# Editing a minibinder against a leucine-rich repeat protein

The target is a leucine-rich repeat domain-containing protein from Vulcanibacillus modesticaldus.

Target sequence: MKNMYRLTNLHLDFNKISDISPLKGLRSLDSLFLNNNQINDVTPLKELSSNLDVLYIWKNPITDYTPLEELEKTIIYK

Starting binder: SEAMRALAGNLILQAIADSQEPGEYEIIVPPPPEPGSIEPEVTVILPGDEEAAEENKRRIRERFRELLAEALQ

The two are predicted to dock like this:
Amino acid sequence: MKNMYRLTNLHLDFNKISDISPLKGLRSLDSLFLNNNQINDVTPLKELSSNLDVLYIWKNPITDYTPLEELEKTIIYK
Amino acid sequence: SEAMRALAGNLILQAIADSQEPGEYEIIVPPPPEPGSIEPEVTVILPGDEEAAEENKRRIRERFRELLAEALQ
């Protein structure tokens, strides 16, 4: 029943988002669309490594991609 | 304005995080139309429970408006 109580797919593309720290608690996400935003700091995404299957994050002003290396199972479109 | 749209983007994400609901569900936030309201349109998809989806949408919008009011004080 745990999967019945969770946000799994989140589409936030094209929303001028810069602060993704609120994602840290959304560990049930399996698909996350963050492309075409204003994101520089991607460290909050490290918290999603256990469940995240797909991440779309191109067209963001990211300068350090190393936090994404912890997303070992995730398909990342960057 | 660009600044207000950026604020709205950050606040809608915070509102979604603050308004977690039971069920396996999907949320879609399209960009706000130009020109117009900065309040994002939110679609909540919870298969088999449209009433719960509408309640989650209402809670997200209420939380967004609270956060926006606080940010503008």

All structures and outcomes here are computed predictions, and none has been tested in the lab.

## The binder's first helix and the loop into its strand

Trial 1 makes A6K and A17R in the binder's first helix and G23F in the following loop. The calculation strongly disfavors the set against the parent (the best design so far) and finds no reliable complex. In the parent, A6 grazes target K16, A17 rests on target P22, and G23 forms backbone hydrogen bonds with target M4 and R6. A phenyl ring may not fit where glycine comes so close, though any of the edits could be responsible.

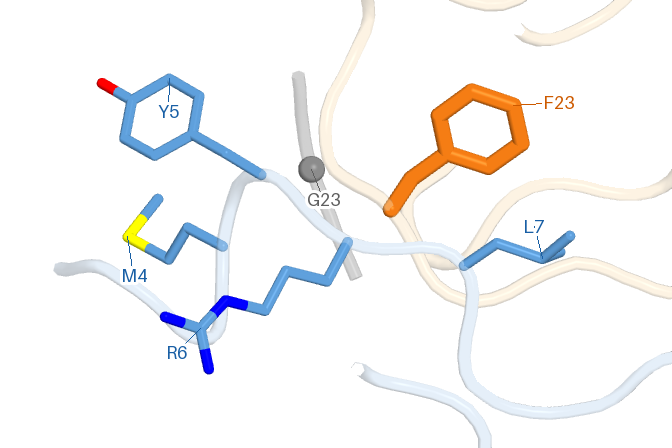
G23F overlaid on the parent's pose near target M4, Y5, R6 and L7, with the old side chain gray, the new one orange and target residues blue. Dashes in these pictures mark polar contacts in a single prediction; the text goes by what most predictions agree on, which may be fewer bonds.

Trial 2 pairs Q20N in that loop with Y25F in the binder's first strand, and is expected to reduce affinity. N20 still meets target L26, and F25 keeps tyrosine's contacts with target R6 and L7. However, a hydrogen bond from its backbone to target T8 disappears, and binder N10 loosens against target D19. Small shifts in the fit may explain the result.

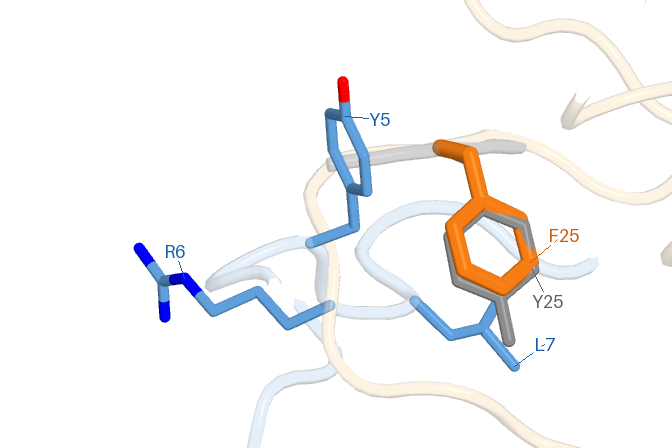
Y25F beside target Y5, R6 and L7.

Trial 3 brings A6Q and Q14R to the helix. The calculation favors the pair, and both carry forward in a new parent. Where alanine only brushed target K16, the longer, polar Q6 reaches target S18. R14 lies against target P22 as glutamine did, and binder E2 settles closer to target K16. Better coverage of this polar patch is a plausible cause, though neither edit is tested alone.

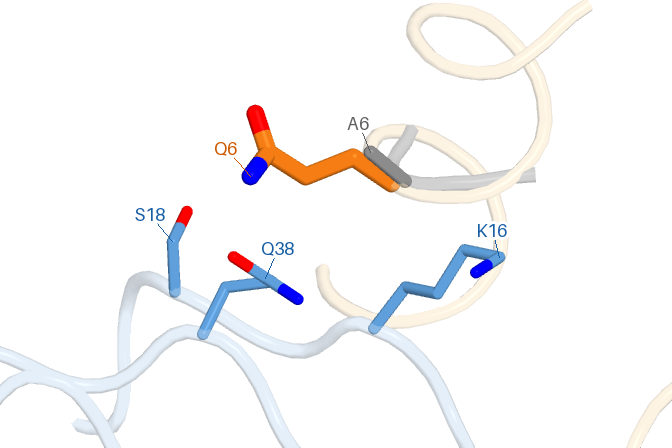
A6Q with target K16, S18 and Q38.

Y25V and V29N, both in the strand, make up trial 4. They are strongly disfavored, with no dependable pose. The parent's Y25 covers target R6 and L7, while V29 touches target L12 and hydrogen-bonds through its backbone to target H11 and N15. Shrinking one side chain and making the other polar probably weakens both ends of the strand.

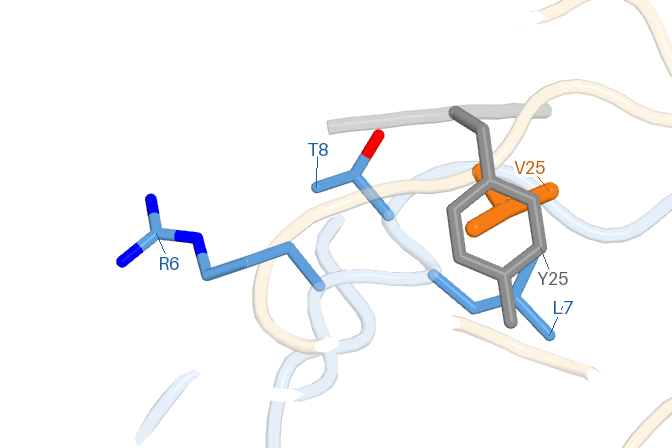
Y25V overlaid on the parent's pose near target R6, L7 and T8.

In trial 5, the helix takes E2G, R5I and I16V. The calculation strongly disfavors this variant and cannot place it with confidence. In the parent, E2 forms a salt bridge with target K16, R5 leans on the same lysine, and I16 meets target L10. All these side chains get shorter, and glycine also tends to destabilize helices, so the cause is hard to assign.

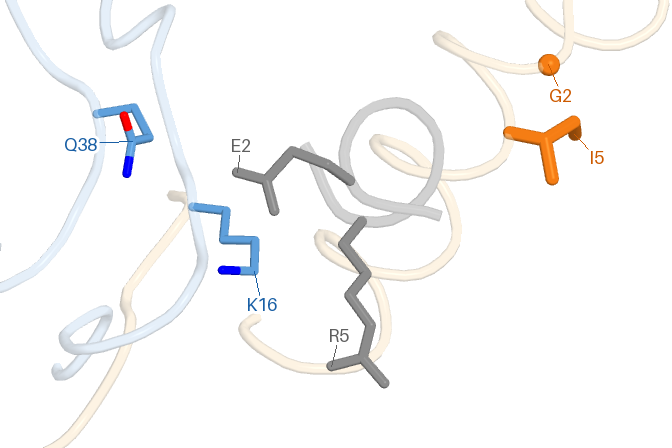
R5I and E2G overlaid on the parent's pose near target K16 and Q38.

## The target's leucines and the strand edge

Trial 6 combines I16V in the helix with I28L in the strand, and predicted affinity is essentially unchanged. The parent stays. Valine, a carbon shorter than isoleucine, only skims target L7 and L10, while L28 lies against target H11 just as I28 did. Both positions seem to tolerate a similar aliphatic residue.

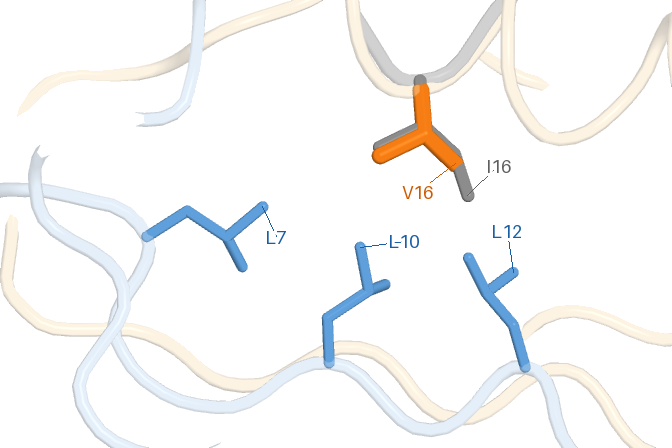
I16V beside target L7, L10 and L12.

Trial 7 tries N10R in the helix with I27L and P30Y in the strand. The expected effect is a large drop in affinity. L27 keeps its contacts with target L7 and L10, and position 30 still hardly reaches target N15. R10 gains a salt bridge with target D19 but gives up asparagine's hydrogen bonds to target S18 and the backbone of S18 and D19. Binder E2 also loses target K16, which now sits near the like charge of binder R5. The disrupted polar network looks like the main cost.

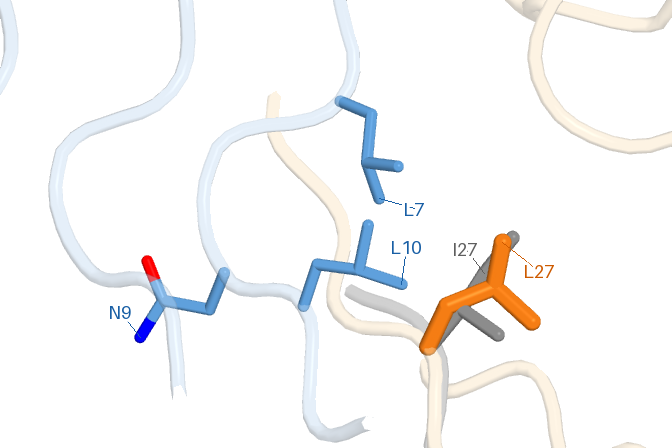
I27L beside target L7, N9 and L10.

Trial 8 makes I27V and P30E in the strand and S37G in a later loop. This set is expected to enhance affinity and becomes the parent. Like isoleucine, V27 nestles against target L7 and L10 and pairs its backbone with target N9 and H11. Position 30 remains at the fringe of target N15, and position 37 has no lasting target contact. The contacts do not explain the gain.

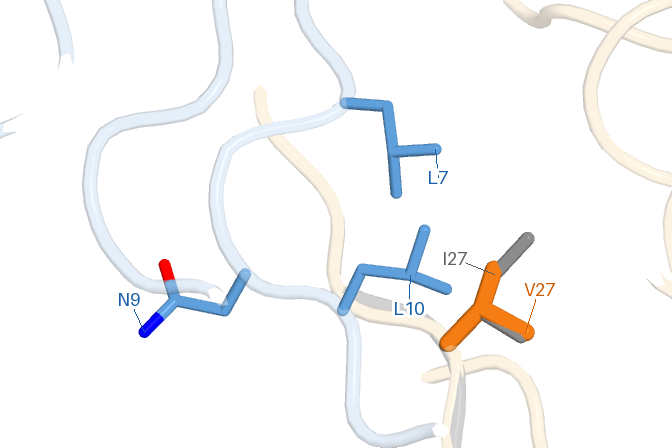
I27V beside target L7, N9 and L10.

Trial 9 joins I16V with the loop edit I38V. The calculation has no real preference, so neither is kept. V16 again trades firm contact with target L10 for a light touch on L7 and L10, apparently at little cost. Position 38 stays clear of the target with either side chain.

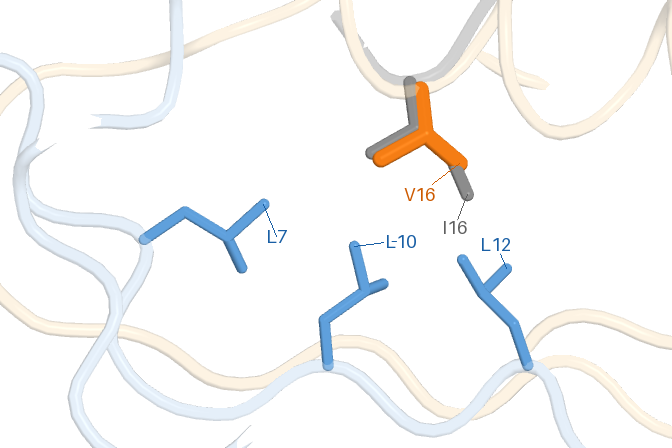
I16V with target L7, L10 and L12.

In trial 10, I16V comes with V27I, and the calculation disfavors the pair. V16 loosens as before, while I27 makes the same contacts as valine. Since I16V appeared neutral with other partners, suspicion falls on V27I. Valine may fit target L7 and L10 more comfortably, although the contacts show no difference.

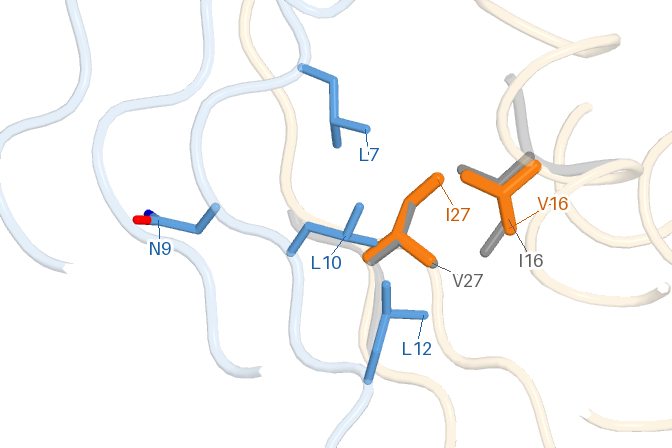
V27I and I16V with target L7, N9, L10 and L12.

Trial 11 puts G23W in the loop and V29N in the strand. It is heavily disfavored, and no trustworthy complex emerges. Tryptophan adds great bulk where G23 bonds to the backbone of target M4 and R6. Asparagine puts a polar group where V29 meets target L12 and N15. Either could disturb the pairing of the two backbones.

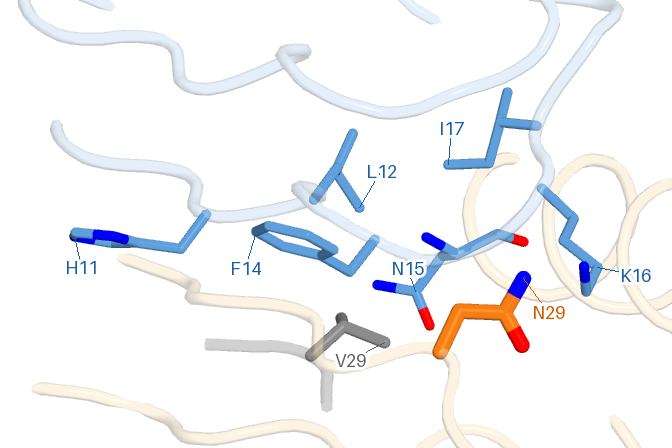
V29N overlaid on the parent's pose near target H11, L12, F14, N15, K16 and I17.

## The helix face and its flanking loop

Trial 12 places L13Y and R14Y side by side on the helix. The calculation strongly disfavors them and settles on no convincing pose. The parent's L13 sits among target L12, I20, P22 and L23, with R14 alongside target P22. That hydrophobic hollow suits leucine, and a larger, hydroxyl-tipped ring probably overfills it, though R14Y may contribute.

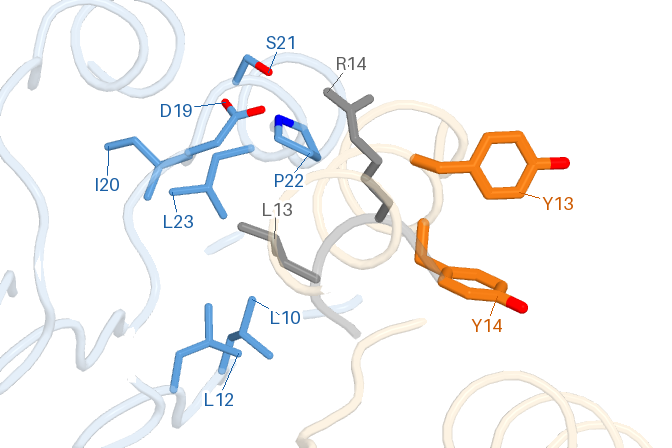
L13Y and R14Y overlaid on the parent's pose near target L10, L12, D19, I20, S21, P22 and L23.

N10R returns in trial 13, with E21I in the loop. Affinity is expected to fall sharply. Position 21 only brushes target M4, Y5 and R6 before and after. R10 again exchanges asparagine's hydrogen bonds for a salt bridge with target D19, binder R5 comes close to the like-charged target K16, and binder I16 slips off target L10. The repeated pattern suggests that a short amide suits this site better than a long, charged side chain.

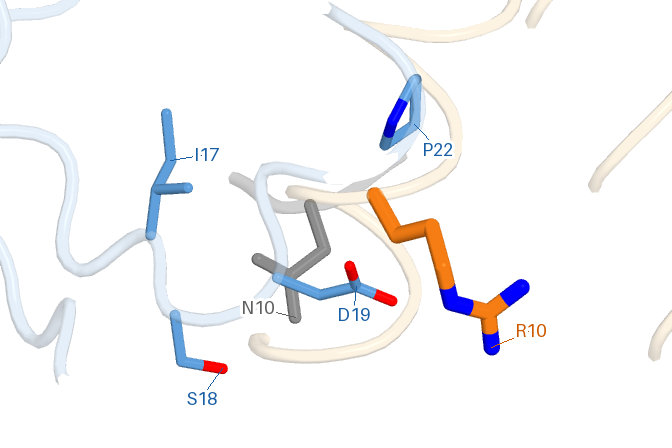
N10R beside target I17, S18, D19 and P22.

Trial 14 installs E2Y and Q6W near the start of the helix, a pair the calculation strongly disfavors. Y2 loses glutamate's salt bridge with target K16 and finds no stable contact in return. W6 lies against that lysine, as Q6 does in this parent. The rings seem to add bulk without adding useful contact.

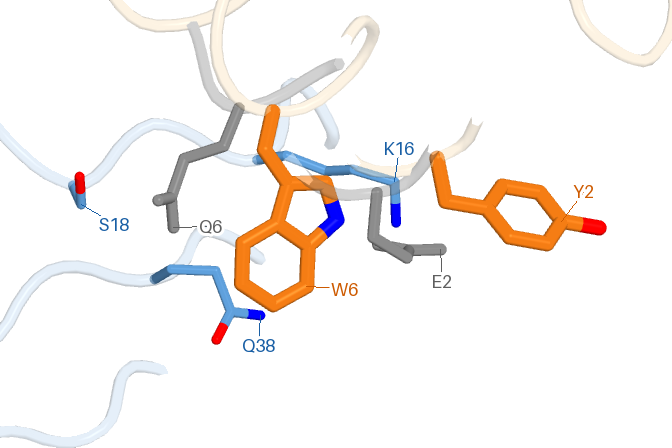
Q6W and E2Y with target K16, S18 and Q38.

Trial 15 combines R14E in the helix with E24D and I28L in the strand. The calculation disfavors it. E14 draws back from target P22, and the shorter D24 keeps target T8 but no longer reaches target R6. Binder G23 also loses its backbone bond to target M4, while L28 still meets target H11. Lost reach at positions 14 and 24 may be the problem.

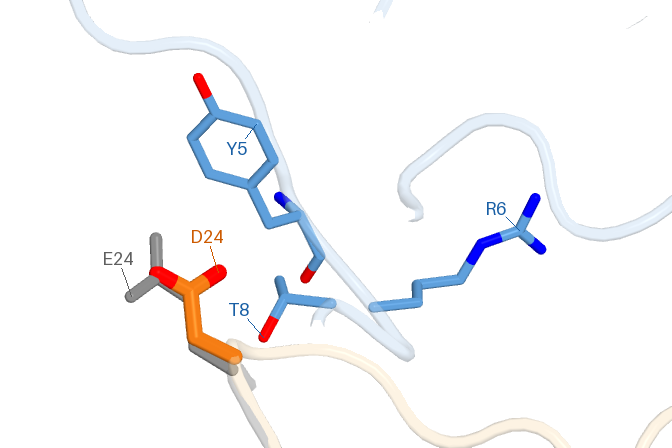
E24D beside target Y5, R6 and T8.

Trial 16 makes E2F on the helix and E21M in the loop. The pair is expected to enhance affinity, and both edits join the parent. F2 gives up the salt bridge but lies against target K16 and Q38, whose methylene groups offer a nonpolar surface. Binder Q6 gains a hydrogen bond to the backbone of target K16, and M21 only grazes target Y5 and R6. Neither edit is isolated. The contrast with the similar Y2 could reflect tyrosine's hydroxyl or the Q6W that accompanied it.

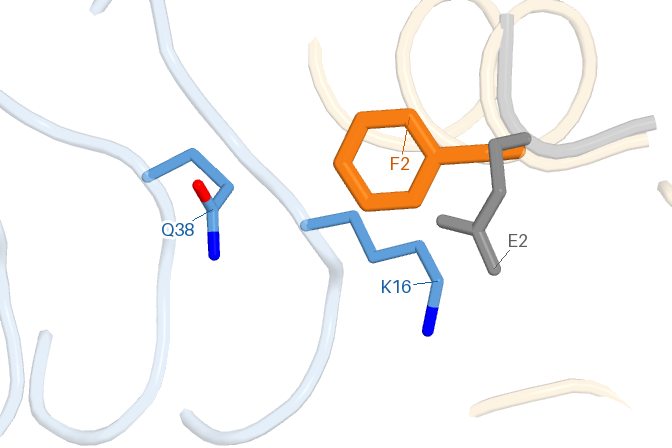
E2F beside target K16 and Q38.

## The two ends of the binder's strand

In trial 17, the strand takes V29W and E30K, and a large loss of affinity is expected. W29 keeps the backbone bond to target H11 and touches target L12 and N15, but valine's backbone bond to N15 is gone. Binder R5 also loses a hydrogen bond to that asparagine, which position 30 still only skims. The large ring may displace target N15 from its partners, though the charge reversal could matter too.

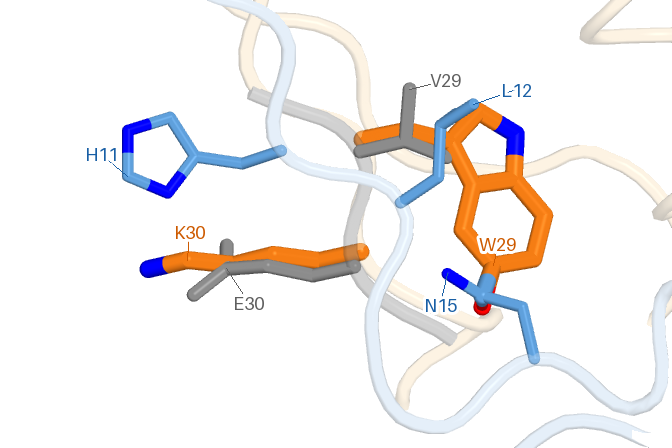
V29W and E30K with target H11, L12 and N15.

Trial 18 tests Y25I and V29I, which the calculation strongly disfavors. I25 still touches target L7, but its backbone pairs with target N9 instead of R6 and T8. I29 loses target H11 and L12, binder Q20 leaves target Y5 and L26, and binder R5 loses its bond to target N15. The strand appears to shift out of its original alignment, even though both new residues generally suit strands.

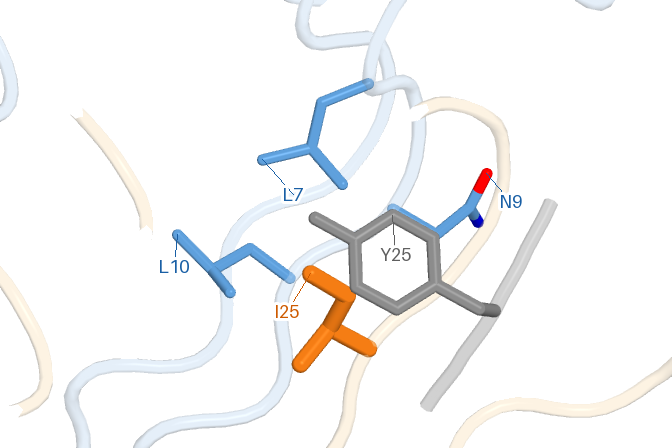
Y25I near target L7, N9 and L10, with the parent overlaid on the new pose.

Trial 19 brings A17V to the helix and Y25L and V29S to the strand. Affinity is expected to drop steeply. V17 stays on target P22. L25 preserves the backbone bonds and adds one to target N9, but its side chain meets target Y5 and L7 rather than R6 and L7. S29 keeps its backbone bonds yet loses target L12, and binder R5, Q20 and E24 lose contacts with target N15, L26 and R6, respectively. Backbone pairing alone seems insufficient without well-fitting side chains.

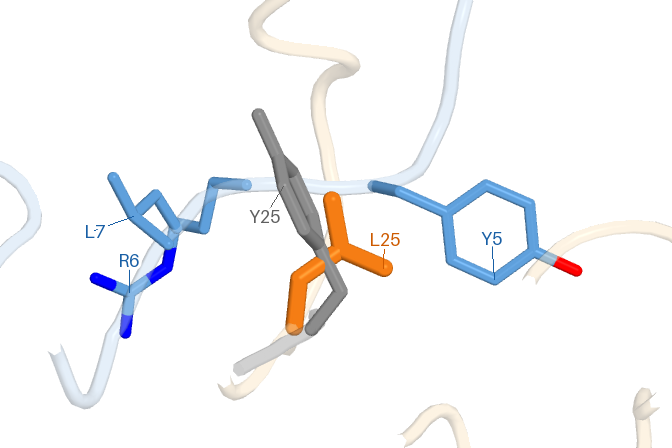
Y25L beside target Y5, R6 and L7.

## What this target wants

The best design comes from trial 16 and carries E2F, A6Q, Q14R, E21M, I27V, P30E and S37G. The calculation strongly favors it over the start and gives it a confident interface.

Final binder: SFAMRQLAGNLILRAIADSQMPGEYEVIVEPPPEPGGIEPEVTVILPGDEEAAEENKRRIRERFRELLAEALQ

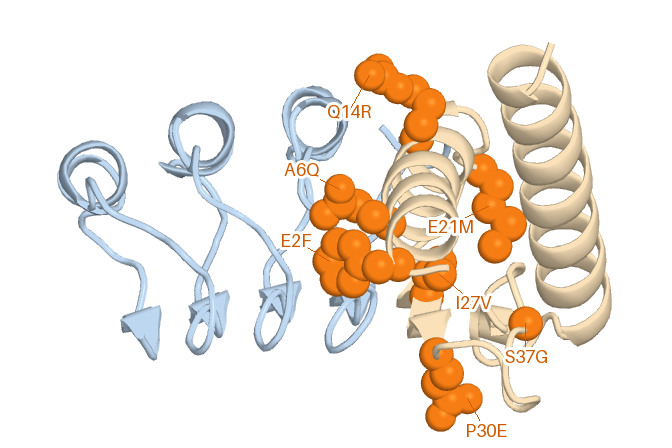
The final complex, with the target pale blue, the binder pale orange and the side chains changed from the start shown as orange spheres.

The predictions favor a binder strand paired along the target's backbone from M4 to H11, with a helix covering the neighboring surface. Because the edits came in groups, preferences at single positions are inferences.

Along the binder's loop and strand, the favored pattern is glycine at 23, glutamate at 24 reaching target R6, tyrosine at 25 over target R6 and L7, and valines at 27 and 29 against target L7, L10 and L12. Every variant that replaces G23, Y25 or V29 is disfavored.

On the binder's helix, the predictions favor leucine at 13 in the hydrophobic hollow and asparagine at 10 bonding to target S18 and D19. F2, R5 and Q6 surround target K16, while R14 and A17 rest on target P22. Binder positions 16 and 28 appear to accept similar aliphatic residues.

The predictions argue against large rings at binder positions 13, 23 and 29, polar residues at 29, and trading N10's hydrogen bonds for a salt bridge.